# Nanobody mutants against a Microbacterium 4'-phosphopantetheinyl transferase family protein

Target sequence: MRTVVAIGRVGASRSDEAVSAAAASNAARALAVRVAGECFGIGVGKAEIVRLEGGRPVLVPACGLSVSLSHSGTMVAAAVSDGAVGVDVQRQRPVRPGLIERYFAGVWGDARGRAEADAIELWSCMESAAKLTGLGIARFLREHVLHAEGSGWRVEASPATAEGLLAFTRVLWSDDRYVLSVASGRPGAIVEVRWFDADSASSASSS

Starting nanobody, numbered sequentially along the chain: DVQLQASGGGSVQAGGSLRLSCVASQNILNMSNMGWYRQVPGSQRERVALITRDSAKVAGSVEGRFTISRDNAKNSIYLQMNNLKPEDSAVYYCRAVILQIYWGQGTQVTVSS

All structures and binding outcomes here are computer predictions, not measurements.

Mutant 1. L50T with S55E: predicted to be a much worse binder than the baseline, the starting design. In the binder's CDR2, Leu50 rests against target Asp176 and Ser55 hydrogen-bonds to it. The mutant has no reliable docked position. Threonine shortens the reach and glutamate puts negative charge near an aspartate, so either could be responsible.

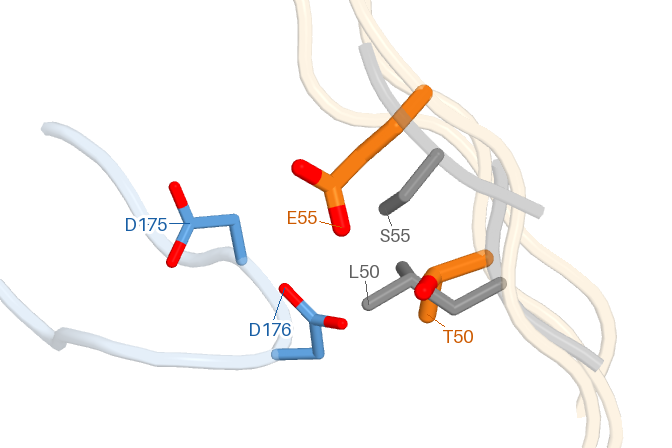
L50T and S55E near target Asp175 and Asp176, with old side chains gray, new ones orange and target residues blue. Dashes in these pictures mark polar contacts in a single prediction; the description keeps to bonds found in a majority of the models.

Mutant 2. If V97A is made, the binder is predicted to bind far worse. Val97 in CDR3 packs against target Trp173, and with alanine no dependable complex emerges. A lone methyl group is probably too small to maintain contact with the tryptophan.

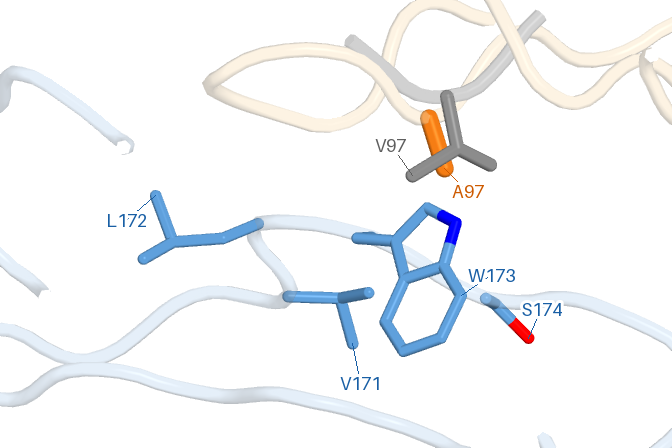
V97A beside target Val171, Leu172, Trp173 and Ser174.

Mutant 3. If R95I is made, computed binding is much poorer. Arg95 in CDR3 forms a salt bridge with Glu121 on a target helix. Isoleucine has neither the charge nor the length for this, which may be why its placement on the target is uncertain.

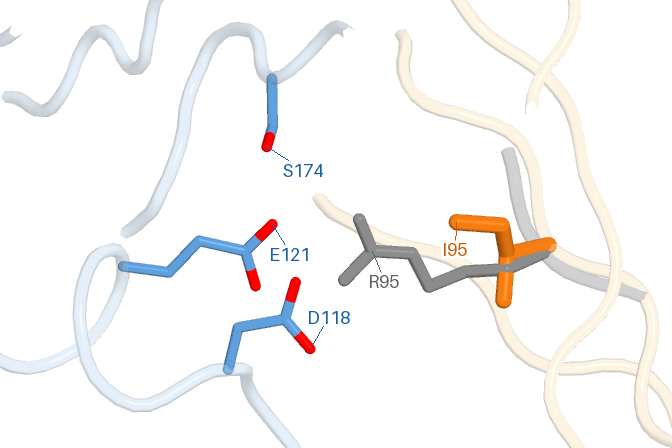
R95I, overlaid on the baseline pose, with target Asp118, Glu121 and Ser174.

Mutant 4. With V97L and L99G in place, predicted binding falls sharply, and the docking becomes unreliable. In the baseline, CDR3 Leu99 hydrogen-bonds through its backbone to target Arg170 and Leu172 and packs against target Val193. Glycine could loosen this strand pairing, while leucine at 97 could crowd target Trp173. Their effects cannot be separated here.

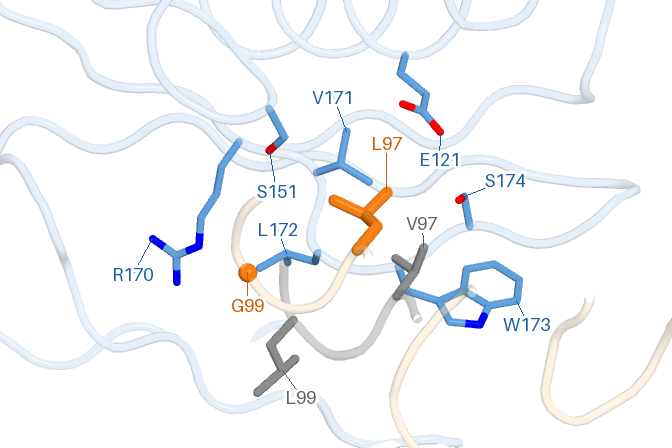
V97L and L99G with target Glu121, Ser151 and the stretch from Arg170 to Ser174.

Mutant 5. N33Q: expected to be a far weaker binder. Asn33 in CDR1 lies against target Trp173, Ser174 and Asp175 and hydrogen-bonds to the Ser174 backbone. Glutamine keeps the amide but yields no convincing complex, suggesting that its extra methylene overshoots a close-fitting site.

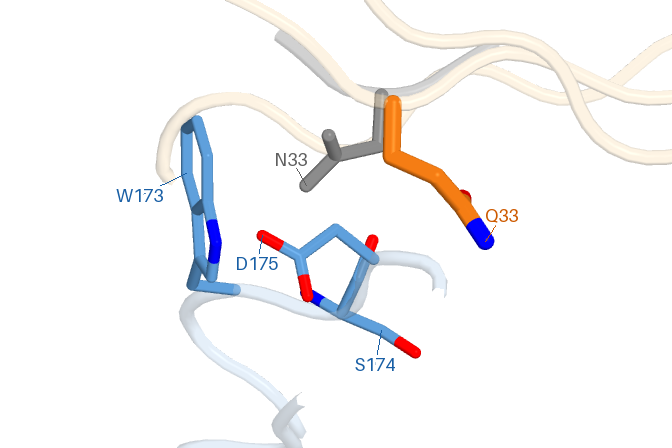
N33Q beside target Trp173, Ser174 and Asp175.

Mutant 6. If V97L is made alone, the binder is expected to bind much worse, with no trustworthy pose. This mutation is therefore enough to account for mutant 4. Leucine is hydrophobic like valine but longer and branched further out, so the space beside target Trp173 seems to select for shape.

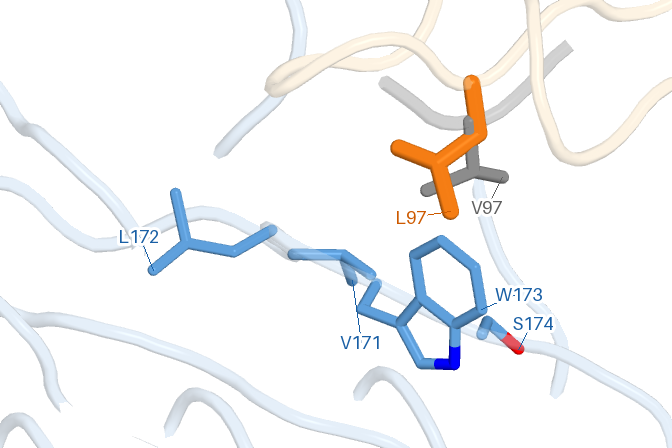
V97L beside target Val171, Leu172, Trp173 and Ser174.

Mutant 7. If V97N is made, modelled binding is far poorer, and the binder finds no clear position. Asparagine puts a polar amide where valine offered target Trp173 a nonpolar surface. Together with alanine and leucine, this suggests that both size and chemistry matter at 97.

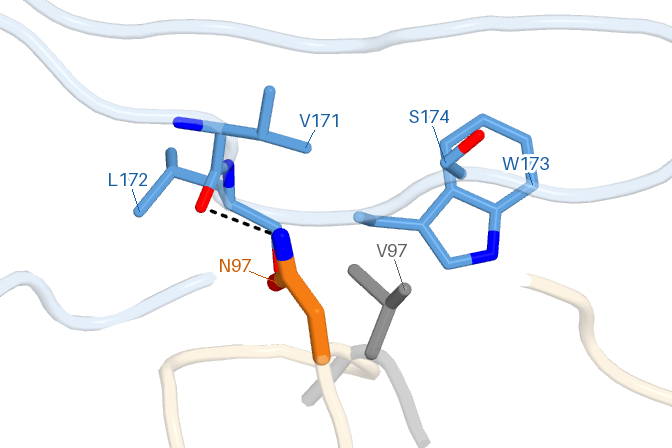
V97N with target residues Val171 through Ser174.

Mutant 8. With L50Y in place, computed binding drops steeply. The baseline has Leu50 against target Asp176, whereas the tyrosine mutant cannot be placed with confidence. A rigid aromatic ring may fit this target loop less well than leucine does.

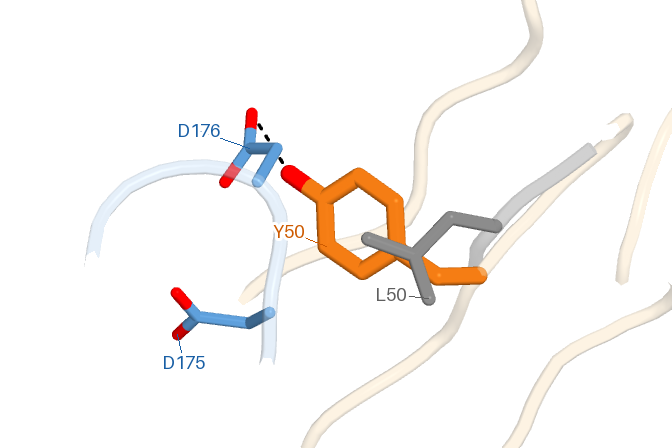
L50Y near target Asp175 and Asp176.

Mutant 9. L99V: predicted to be a much worse binder, with no credible docking. Valine could in principle keep the backbone bonds that Leu99 makes to target Arg170 and Leu172. Its branching next to the main chain may disturb the local fit, although the contacts do not establish a cause.

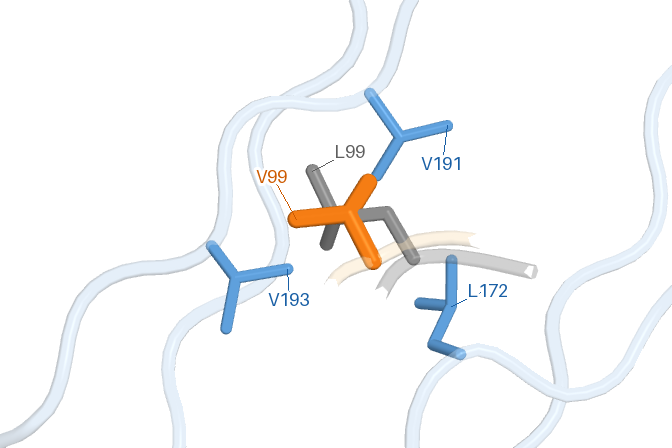
L99V with target Leu172, Val191 and Val193.

Mutant 10. If N33G and L50F are made, the binder is predicted to bind far worse, and its pose is unresolved. Glycine removes the side chain lying against target Trp173 through Asp175, and phenylalanine puts a ring where leucine met target Asp176. The latter resembles L50Y, but either mutation could contribute.

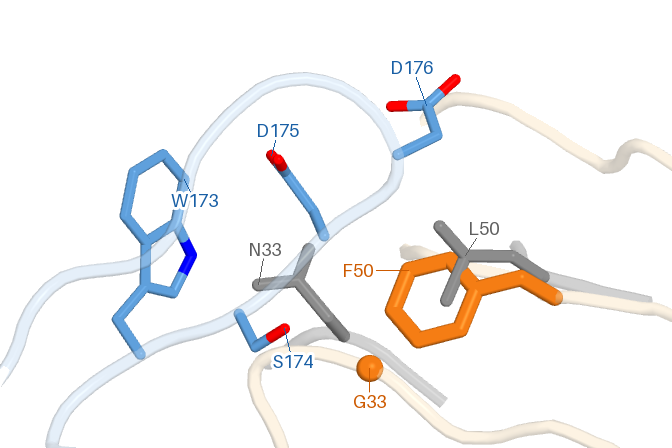
N33G and L50F with target Trp173, Ser174, Asp175 and Asp176.

Mutant 11. If R53K and L99N are made, predicted binding is better, and both enter the baseline. CDR2 position 53 makes no lasting target contact with either residue. Asn99 keeps the backbone bonds to target Arg170 and Leu172 but gives up the packing on target Val193, which thus seems dispensable. Elsewhere, binder Val97 gains contact with target Ser174, and framework Trp103 loses its hydrogen bond to target Glu116. Position 99 is the likelier source of the gain, but neither mutation is tested alone.

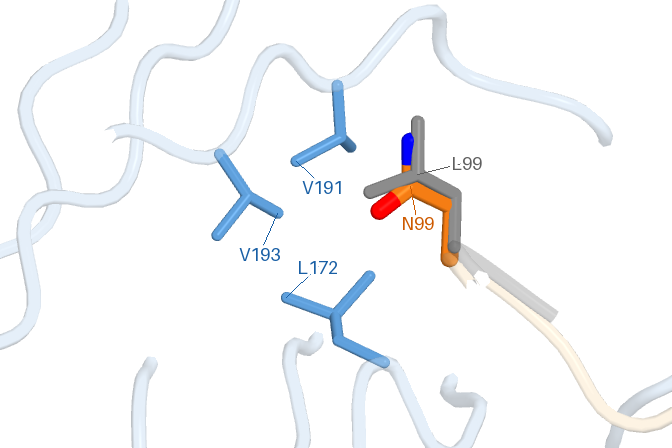
L99N with target Leu172, Val191 and Val193.

Mutant 12. With N33L and K57H in place, expected binding falls a long way, and no reliable complex forms. The leucine side chain cannot reproduce Asn33's hydrogen bond to the target Ser174 backbone. Histidine, shorter and mostly uncharged, is a poor substitute for CDR2 Lys57 in its salt bridge with target Asp176. Either loss might explain the result.

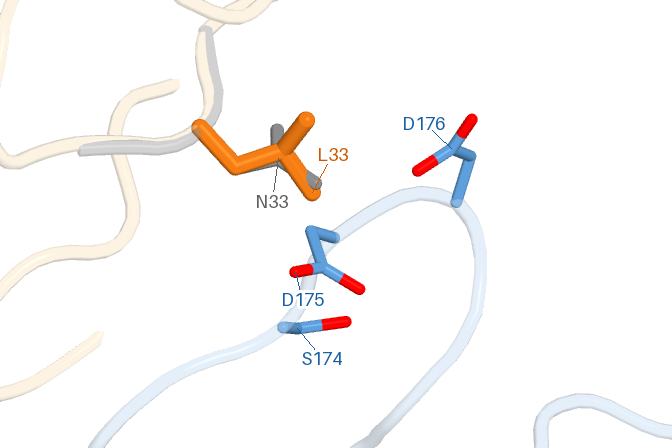
N33L, overlaid on the baseline pose, with target Ser174, Asp175 and Asp176.

Mutant 13. M31F: predicted to be a better binder, and carried into the baseline. Methionine and phenylalanine at this CDR1 position both only graze target Trp173, but the pose shifts. Binder Ser32 now contacts target Trp173 and Ser174 and hydrogen-bonds to the Ser174 backbone. Binder Asn33 loses its packing on target Ser174 and Asp175, as does binder Leu50 on target Asp176. The benefit appears indirect, perhaps from reseating CDR1.

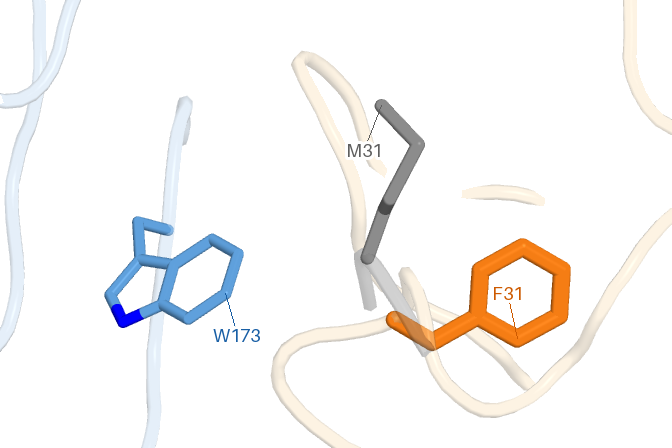
M31F beside target Trp173.

Mutant 14. If R95N is made, the binder is expected to bind much worse, with its position left uncertain. Asparagine is polar but short and neutral, so it cannot replace the salt bridge to target Glu121. As with isoleucine, the result points to a need for charge and reach.

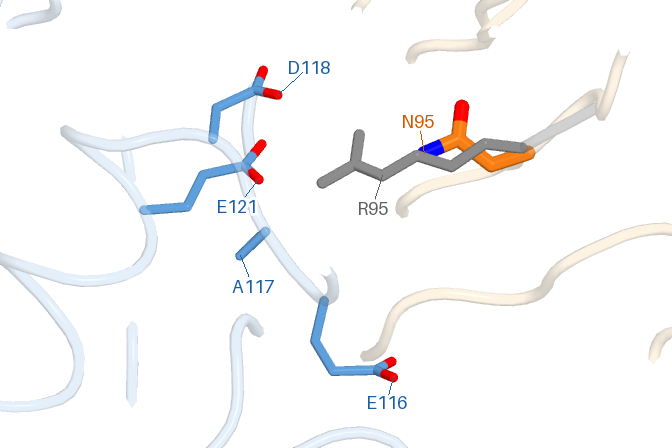
R95N, overlaid on the baseline pose, with target Glu116, Ala117, Asp118 and Glu121.

Mutant 15. If I101V is made, computed binding is poorer. Ile101 in CDR3 packs against target Ala117 and Val171, while valine merely brushes target Ser151 and Val171. Removing one carbon apparently leaves this nonpolar patch underfilled.

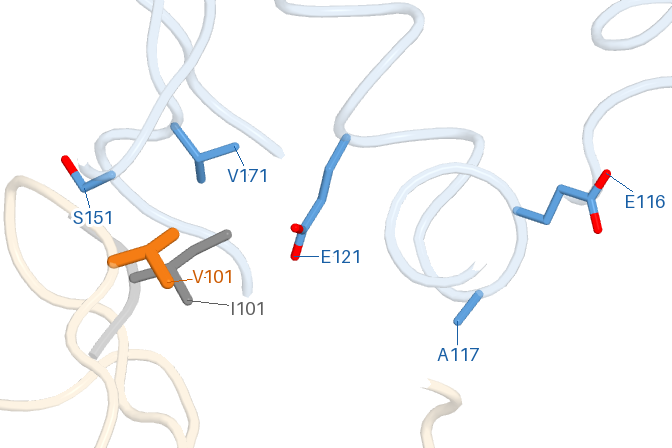
I101V with target Glu116, Ala117, Glu121, Ser151 and Val171.

Mutant 16. With K53T and Q100T in place, modelled binding falls markedly. Position 53 still has no persistent contact. In CDR3, Thr100 keeps Gln100's packing on target Ser151 and its backbone bond to target Val171, and adds a hydrogen bond to Ser151. Binder Thr52 loses its hydrogen bond to target Asp176. These modest changes do not explain so large a drop or show which mutation causes it.

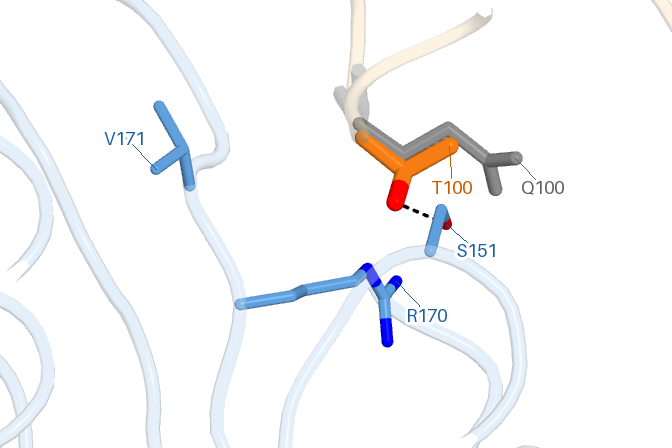
Q100T with target Ser151, Arg170 and Val171.

Mutant 17. N33T: predicted to be a better binder, and the new baseline. Thr33 keeps the hydrogen bond to the target Ser174 backbone and adds packing on target Trp173, Ser174 and Asp175. The pose shifts, and binder Ser32 loses the contacts it gained in mutant 13. Binder Leu50 now meets target Asp175 and Asp176, and binder Lys57 packs against Asp176. Threonine plausibly suits the site by combining a hydroxyl and a methyl in a compact side chain.

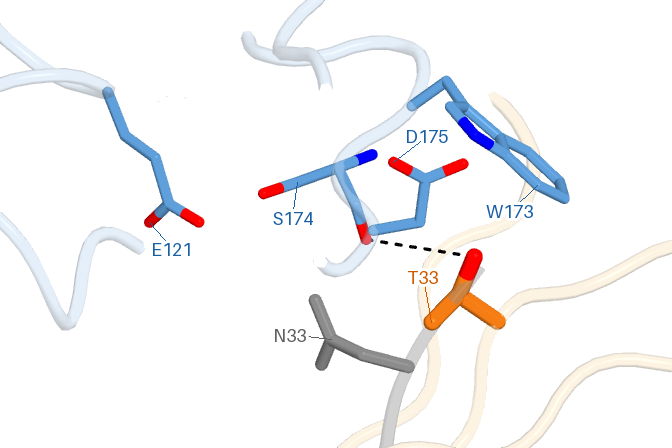
N33T with target Glu121, Trp173, Ser174 and Asp175.

The best design is mutant 17, which carries M31F, N33T, R53K and L99N. It has a confidently modelled interface and is predicted to bind far better than the starting nanobody.

Final sequence: DVQLQASGGGSVQAGGSLRLSCVASQNILNFSTMGWYRQVPGSQRERVALITKDSAKVAGSVEGRFTISRDNAKNSIYLQMNNLKPEDSAVYYCRAVINQIYWGQGTQVTVSS

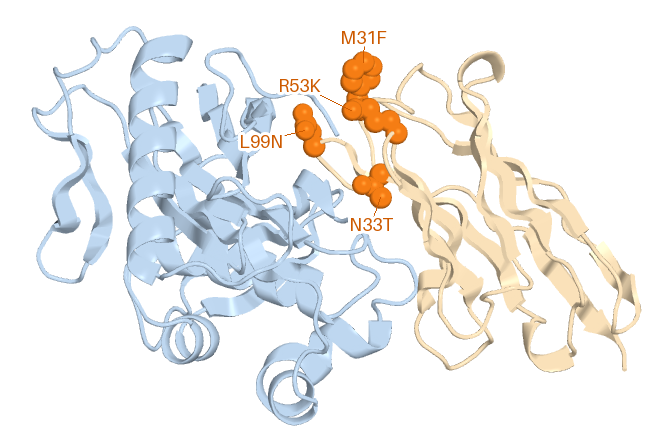
The final complex, with the target pale blue, the binder pale orange and side chains that differ from the start as orange spheres.

The predictions favor a binder that follows the target strand from Arg170 to Ser174 and holds an acidic residue on either side. In CDR3, they favor Val97 against target Trp173, the full bulk of Ile101 against target Val171, and the long, positive Arg95 at target Glu121. Position 99 bonds to the strand through its backbone and need not be hydrophobic: in the final design, Asn99 also hydrogen-bonds to the backbone of target Val191.

In CDR1, the predictions favor a compact hydrogen-bonding side chain at 33, with threonine the best tried, and phenylalanine at 31. In CDR2, Leu50 lies against target Asp175 and Asp176, and Lys57 forms a salt bridge with Asp176. Binder Thr52 and framework Tyr37 add packing on target Trp173 and Ala117 respectively, though neither is mutated here.

The predictions disfavor a neutral residue at 95, alanine, leucine or asparagine at 97, valine at 99 or 101, glutamine at 33 and tyrosine at 50. Negative charge near target Asp176 also looks unwise, although that evidence comes only from a double mutant.